How do you get a small helical protein to sit on a surface that mixes aromatic and aliphatic side chains with charged groups and exposed loop backbone? Covering the greasy parts generally pays, but polar groups stripped of water need new partners. That is the problem posed by this target, a CENP-V/GFA domain-containing protein from Dothideomycetes.

The target sequence: MATNKTSQRYQASCHCQLIRYTVTLSPPLHDPESWVVECNCSICARNGYLNVYVQNECIQFDNVDLNSNLVEKYRFGKERVQHYFCSRCGSSLMAESIEPGFYEGVKALNVRMFQGVDVRTLQRREVDGRSL

The starting minibinder, 83 residues long: HHHHHHHHGPSEEEEEEEEEIEERAEKMDEVFRIFQKMMQEDPDGGDPEEVLRIAKAYGLTEQEIMMVMFVMMQILQDADDSD

This is the structural model for those sequences.
Amino acid sequence: MATNKTSQRYQASCHCQLIRYTVTLSPPLHDPESWVVECNCSICARNGYLNVYVQNECIQFDNVDLNSNLVEKYRFGKERVQHYFCSRCGSSLMAESIEPGFYEGVKALNVRMFQGVDVRTLQRREVDGRSL
Amino acid sequence: HHHHHHHHGPSEEEEEEEEEIEERAEKMDEVFRIFQKMMQEDPDGGDPEEVLRIAKAYGLTEQEIMMVMFVMMQILQDADDSD
Repeated sequence: MATNKTSQRYQASCHCQLIRYTVTLSPPLHDPESWVVECNCSICARNGYLNVYVQNECIQFDNVDLNSNLVEKYRFGKERVQHYFCSRCGSSLMAESIEPGFYEGVKALNVRMFQGVDVRTLQRREVDGRSL
Repeated sequence: HHHHHHHHGPSEEEEEEEEEIEERAEKMDEVFRIFQKMMQEDPDGGDPEEVLRIAKAYGLTEQEIMMVMFVMMQILQDADDSD
């Protein structure tokens, strides 16, 4: 790492535990400079996403990864973002940009999947995309 | 002096920290407003490199930049005239 920032590892999974992964965040979610994003775009609002954004290397999958047939993939509209959810329990896990040449290798992680995190205590930033 | 401190308590550090957080939030709001204007002028989305340049000029951290850029993509997928 090029920085000396504090980091924390979080265990994450879908509800049924079929898809399990570990996320390293720097700064940690409890840091005053850390916040989660609540976007009012259609899919985020329907699925209740509370997102943090990380590079791919911050995520380590335990037993299955996003290419497994146990993970459902979903695209809509102009197909700029791909959404992932558990095929068994429907938990909304994460999304990634699939727009070519546009900050590739970044994922939006739904922190509702993180173990031991009380989302009521997190700082939230609402993003109003509907007026566009 | 078992409980006497010659420095002011956490409230002063909390005030400075809150001001810094608010300043960062204001910078992010300004970047989002610029993005909104670009979207009004070009509904196919802005130039990602231009948005990145603006975000860096406003002093966003690497993590804040990732958030802004990804949220822009989320907004753009909704901006399709799917009606």

All structures and binding effects here are computed, and none is measured at the bench. The binder leans mainly on helix 3, with helix 1 alongside. Each step is compared with the parent sequence, meaning the best design so far, and its mutations carry forward only if it improves on that parent.

With E17L, M28D and Q77W, the binder likely ranks alongside the parent sequence. L17 still touches target P32, while D28 trades nonpolar contact with target W35 and R125 for a salt bridge to R125. W77 gives up a hydrogen bond to target H83 but lies against target K78, R80 and F102. These exchanges may cancel, and none is kept.

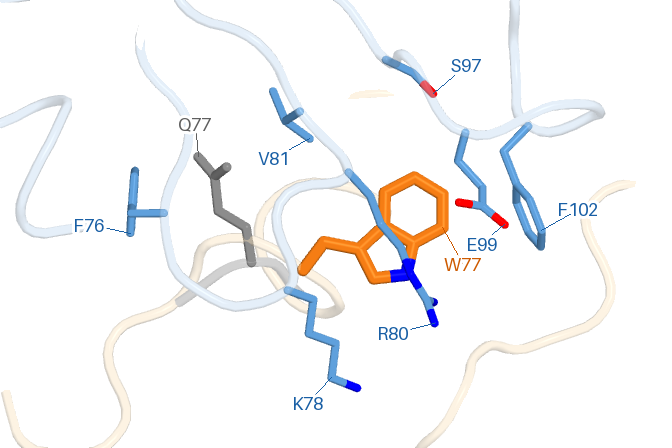
Q77W near target F76, K78, R80 and F102, with the old side chain gray, the new one orange and target residues blue. Dashes in these pictures mark polar contacts in a single prediction; the text follows the consensus of the predictions, so the two can differ.

For F70H, predicted binding shows a loss relative to the parent sequence. F70, on helix 3, sits among target strand residues including Y53, V81, A95, V106 and A108. The variant cannot be placed reliably, but the smaller, more polar histidine probably suits this largely hydrophobic pocket poorly.

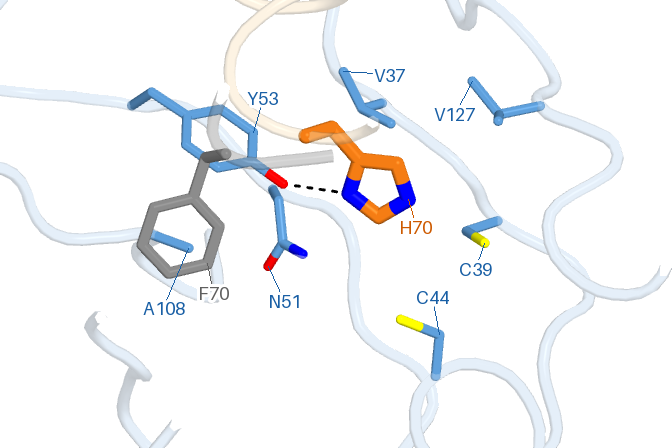
F70H, shown with target V37, Y53, A108 and V127.

For the M28F, M66V, M73F and D78H variant, predicted affinity declines. In the parent, the flexible methionines meet target W35, Y103 and F102 respectively, and D78 hydrogen bonds to target S42. With no trustworthy model of the new complex, the blame cannot be assigned.

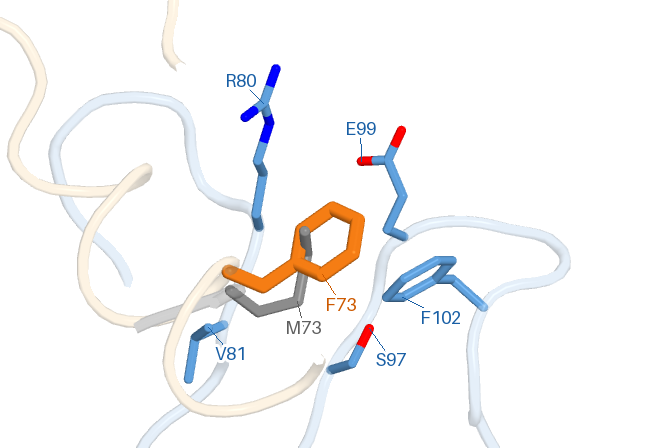
M73F with target R80, V81, E99 and F102.

With H5F, the binder likely ranks level with the parent sequence, which stays. Neither residue at this loop position makes lasting contact with the target.

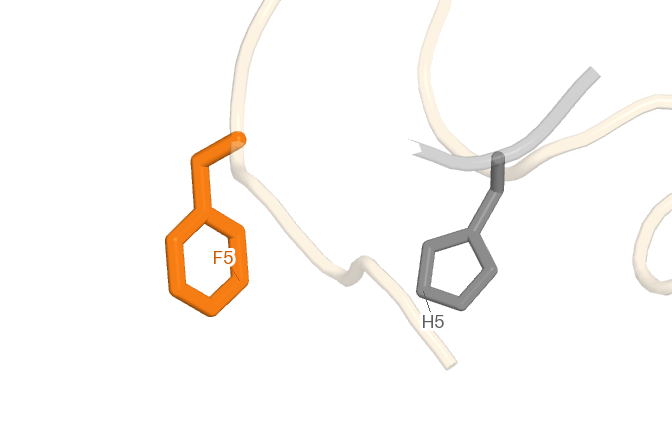
H5F, with the old binder overlaid on the new pose and no target residue near enough to draw.

The next step combines E17Q, Q63L and F70Y, and the computed result is a loss in binding. No dependable structure emerges. Tyrosine's hydroxyl may be awkward to bury in the pocket around binder F70, though the other mutations could contribute.

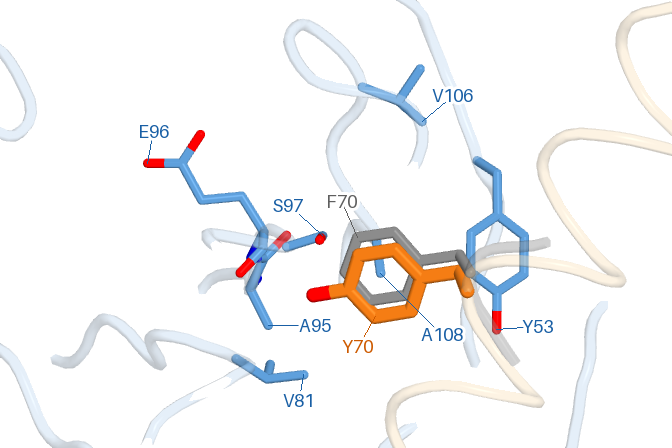
F70Y among target Y53, V81, A95, V106 and A108.

For M67L, V71L and Q74S, expected affinity drops. All three original helix 3 residues touch target Y53, with Q74 making a hydrogen bond. Reshaping two and shortening the third plausibly spoils that fit, but the new arrangement is uncertain.

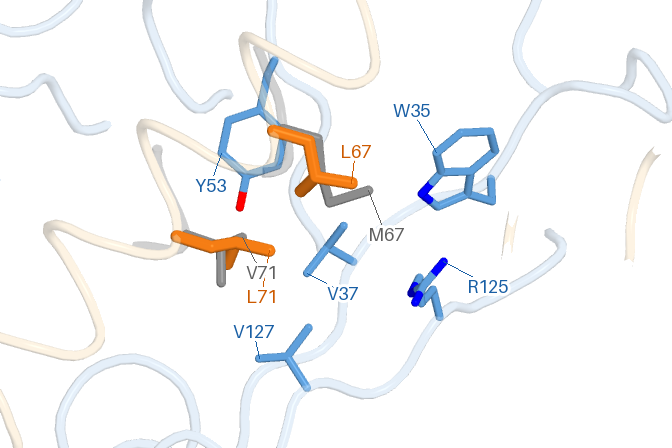
M67L and V71L with target W35, V37, Y53 and V127.

With A25Y, the binder likely ranks about even with the parent sequence. On helix 1, a backbone hydrogen bond to target R125 gives way to tyrosine resting against target W35 and R125. The extra bulk brings no evident benefit, so alanine stays.

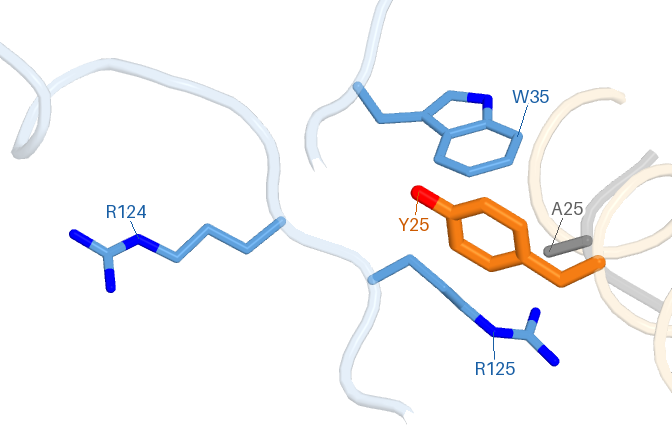
A25Y beside target W35, R124 and R125.

Combining E17W, G45A and F70R gives a large loss in predicted binding. The model settles on no clear placement. Burying arginine's charge where F70 sat would be costly, a reading consistent with the other polar replacements there, although this step does not isolate it.

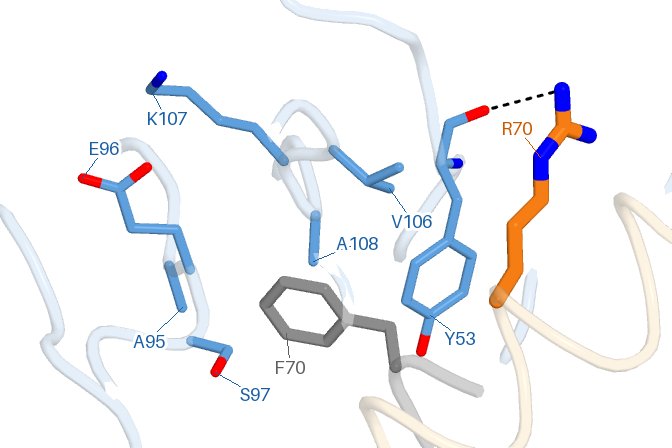
F70R with target Y53, A95, E96, V106 and A108.

For Q74H and Q77D, predicted affinity improves, and both enter the parent sequence. H74 leaves the hydrogen bond with target Y53 to sit against target C41, C44 and V81. D77 exchanges the bond to target H83 for hydrogen bonds to the target backbone from K78 through V81, plus a salt bridge to R80. A loop's backbone NH groups can cradle a carboxylate well, which makes D77 an attractive explanation, but H74 may share the credit.

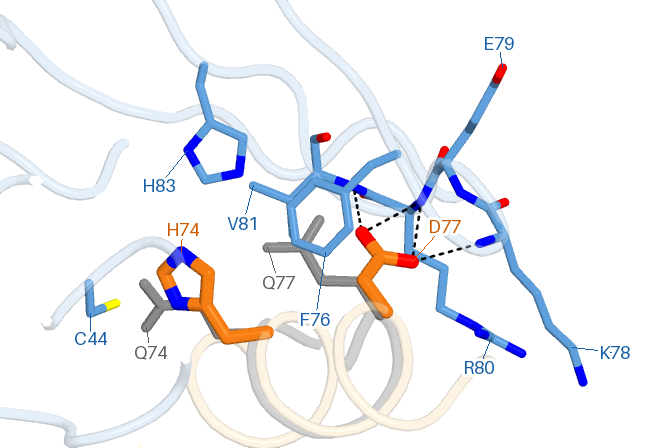
Q77D and Q74H with target C44, K78, E79, R80, V81 and H83.

With H5F and D78V, the binder likely ranks below this new parent. V78 touches target C41 and F76 but cannot reproduce aspartate's hydrogen bonds to target S42, and binder F70 loses contact with target V106 and K107. Since H5F alone was neutral, D78V is the likelier cause in this background.

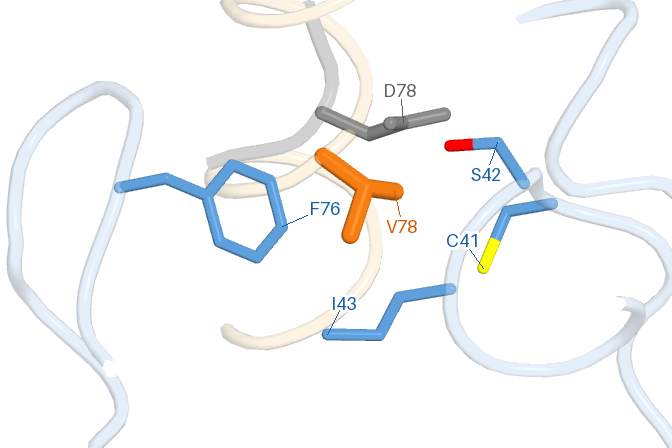
D78V near target C41, S42, I43 and F76.

For H5F, F32Y, M67E and D80A, the computed result is a gain in binding, and all four carry forward. E67 still lies against target V37 and Y53 and adds a salt bridge to target R125, which loses its bridge to binder D29. Y32 reaches that arginine as well as target V127, A80 touches target G77 and K78, and F5 remains uninvolved. Better pairing around R125 may be the reason, with glutamate offering both a short carbon stem and an opposite charge.

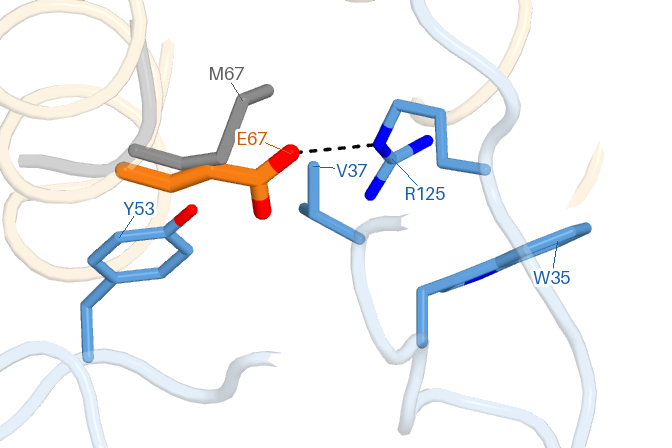
M67E with target W35, V37, Y53 and R125.

For Q36I alone, modelled affinity rises, and the mutation is kept. This helix 1 position swaps a hydrogen bond to the backbone of target D128, and contact with L132, for nonpolar contact with D128. Binder Q40 gains a hydrogen bond to the backbone of target S131, and binder A25 meets target W35, so isoleucine may help by reseating the helix.

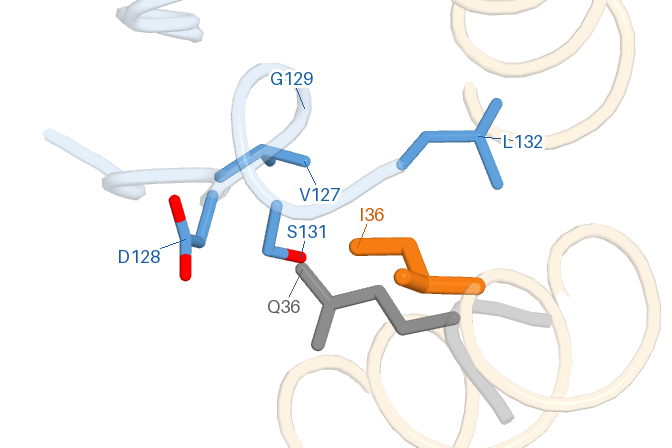
Q36I beside target V127, D128, S131 and L132.

With M39F, E62L, D78E and A79M, the binder likely falls behind the parent sequence. M39 and A79 both touch target L132, whereas their larger replacements find no stable partner, and binder Q40 loses its bond to target S131. E78 still hydrogen bonds to target S42, and position 62 stays marginal. A looser hold on the target's C-terminal end seems the best explanation.

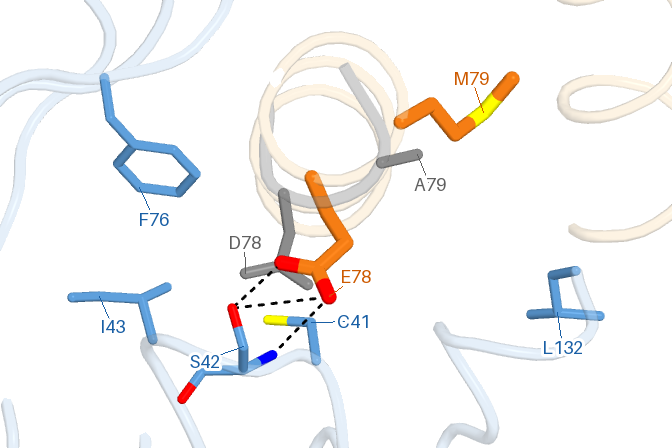
D78E and A79M with target C41, S42, F76 and L132.

Taking E12P, E17Y and D78V together yields a gain in predicted binding, so this becomes the parent sequence. Binder E17 sat near the like charge of target E33, while Y17 rests against that residue and hydrogen bonds to it. P12 makes no persistent contact. V78 again sacrifices hydrogen bonds while touching target C41 and F76. Given valine's earlier showing, relief of repulsion at position 17 may drive the gain, though nothing isolates it.

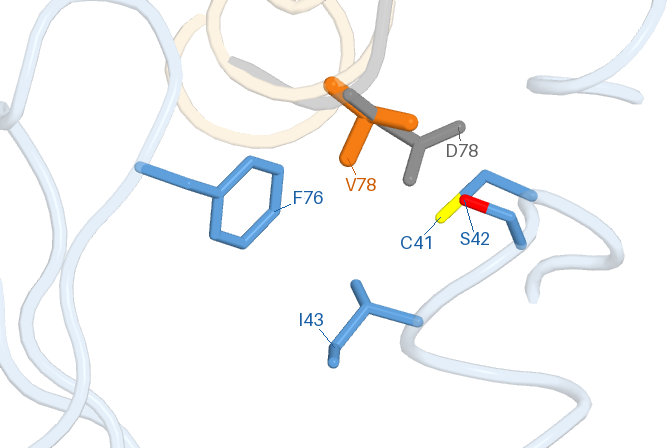
D78V, drawn with target C41, S42, I43 and F76.

For I36T, I65F, V78E and A80D, predicted affinity declines sharply. T36 loses contact with target D128, and binder Y17 parts from target E33. F65 meets target Y103, E78 restores hydrogen bonding to target S42, and D80 still touches target K78. Apparently these helix 3 contacts cannot offset the disturbance along helix 1.

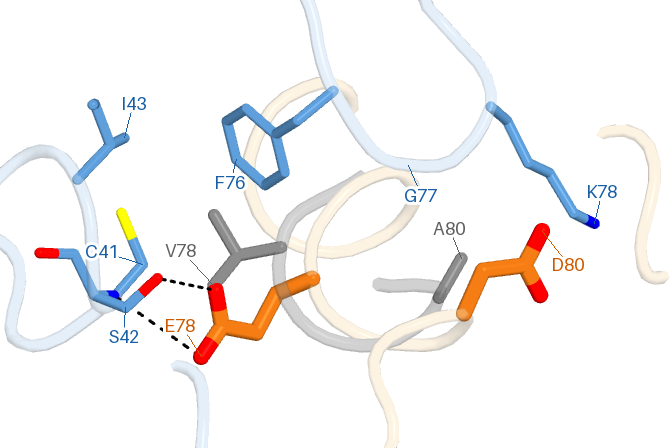
V78E and A80D near target C41, S42, G77 and K78.

With R24H, V71L and D77N, the binder likely ranks far below the parent sequence. Position 24 stays off the interface, and L71 shifts from target Y53 to V37 and V127. N77 still hydrogen bonds to the target loop's backbone, but a neutral amide is probably a weaker partner there than a carboxylate. Binder I36 and Q40 also lose their links to target D128 and S131, so the damage may be shared.

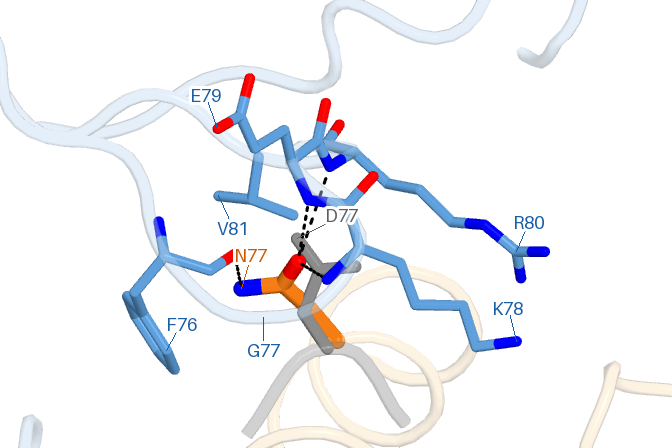
D77N beside target residues F76 through V81.

For M39I, M73V, I75L and D81H, modelled binding shows a gain, and the set is retained. I39 keeps contact with target L132, and H81 with target F76. The compact V73 holds on to target R80 and F102 while trading S97 for V81 and E99. L75 leaves target C39 and G129 for V127, still touching L132, and binder D44 forms a salt bridge to target K78. This looks like a shared refinement of fit.

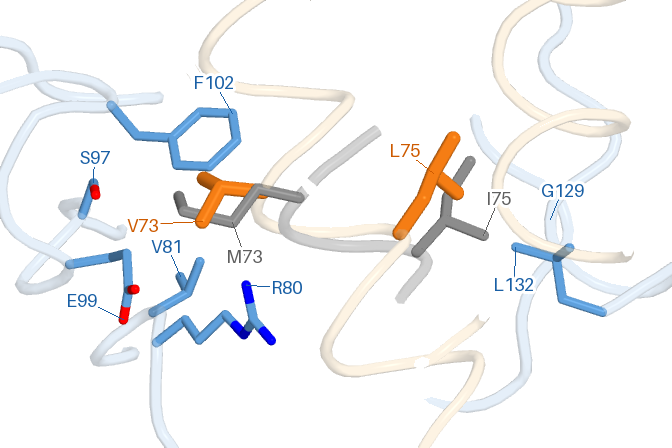
M73V and I75L with target R80, V81, E99, F102 and L132.

For L75A, D77E and A79D, expected affinity falls steeply. A75 no longer reaches target V127, and D79 puts a charge near target L132 while only grazing it. E77 keeps its charge yet loses the backbone hydrogen bonds to target K78 and V81, suggesting that side-chain length matters in this loop too.

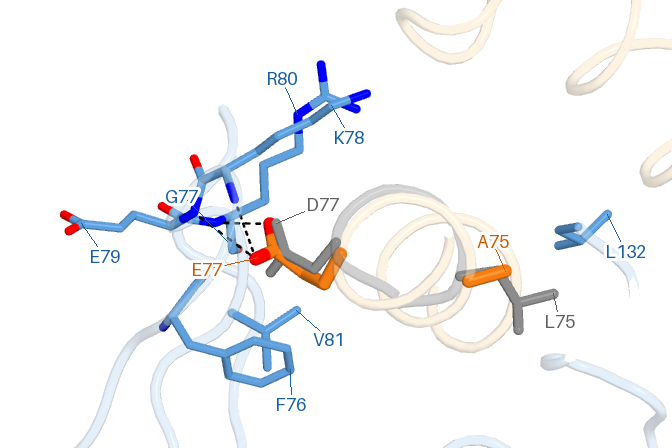
D77E and L75A with target K78, E79, R80, V81 and L132.

With Q40E, E67K, V71I and L76I, the binder likely ranks beneath the parent sequence. K67 reverses the charge and forfeits the salt bridge to target R125, which pairs with binder E22 and D29 and leaves binder M28 and Y32. E40 loses the bond to target S131. I71 and I76 add contact with target V37 and K78 respectively, apparently too little to compensate.

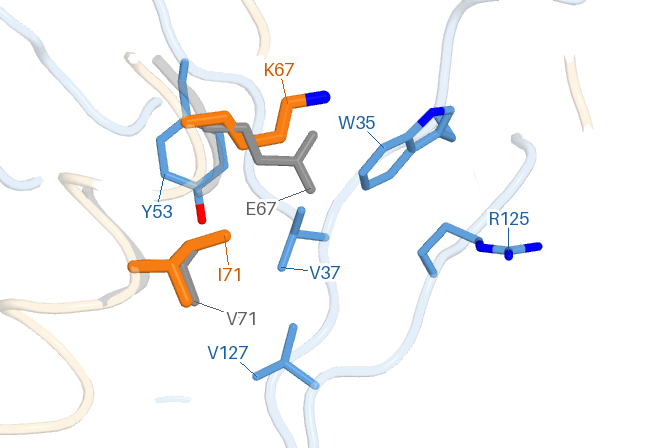
E67K and V71I near target W35, V37, Y53 and R125.

The best design overall comes from the M39I, M73V, I75L and D81H step, and it is predicted to bind far better than the start: HHHHFHHHGPSPEEEEYEEEIEERAEKMDEVYRIFIKMIQEDPDGGDPEEVLRIAKAYGLTEQEIMEVMFVMVHLLDVAAHSD

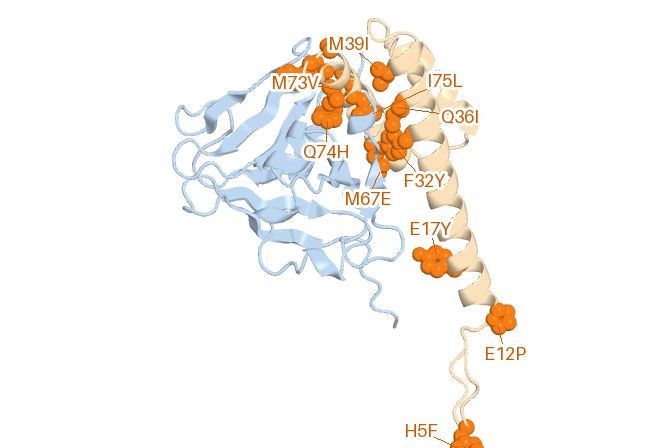
The whole final complex, with the target pale blue, the binder pale orange and side chains that differ from the start as orange spheres.

So what does this target want? The predictions favor a helix anchored by phenylalanine at binder position 70, in the pocket lined by target Y53, V81, A95 and A108. Around it they favor nonpolar side chains at binder positions 66, 69, 73 and 75, a short acid at 77 for the backbone of target K78 through V81, histidine at 74, and glutamate at 67 facing target R125. On helix 1 they favor isoleucine at 36, glutamine at 40 for the backbone of target S131, and tyrosines at 17 and 32 beside target E33 and R125. Of these preferences, only F70 and I36 rest on single mutations.

The predictions argue against polar or charged replacements at binder position 70, a positive charge at 67, and asparagine or glutamate in place of D77. Larger residues at 71, glutamate at 78, and bulk or charge at 79 next to target L132 appear only in losing combinations, so treat them with suspicion, remembering that none was tested alone.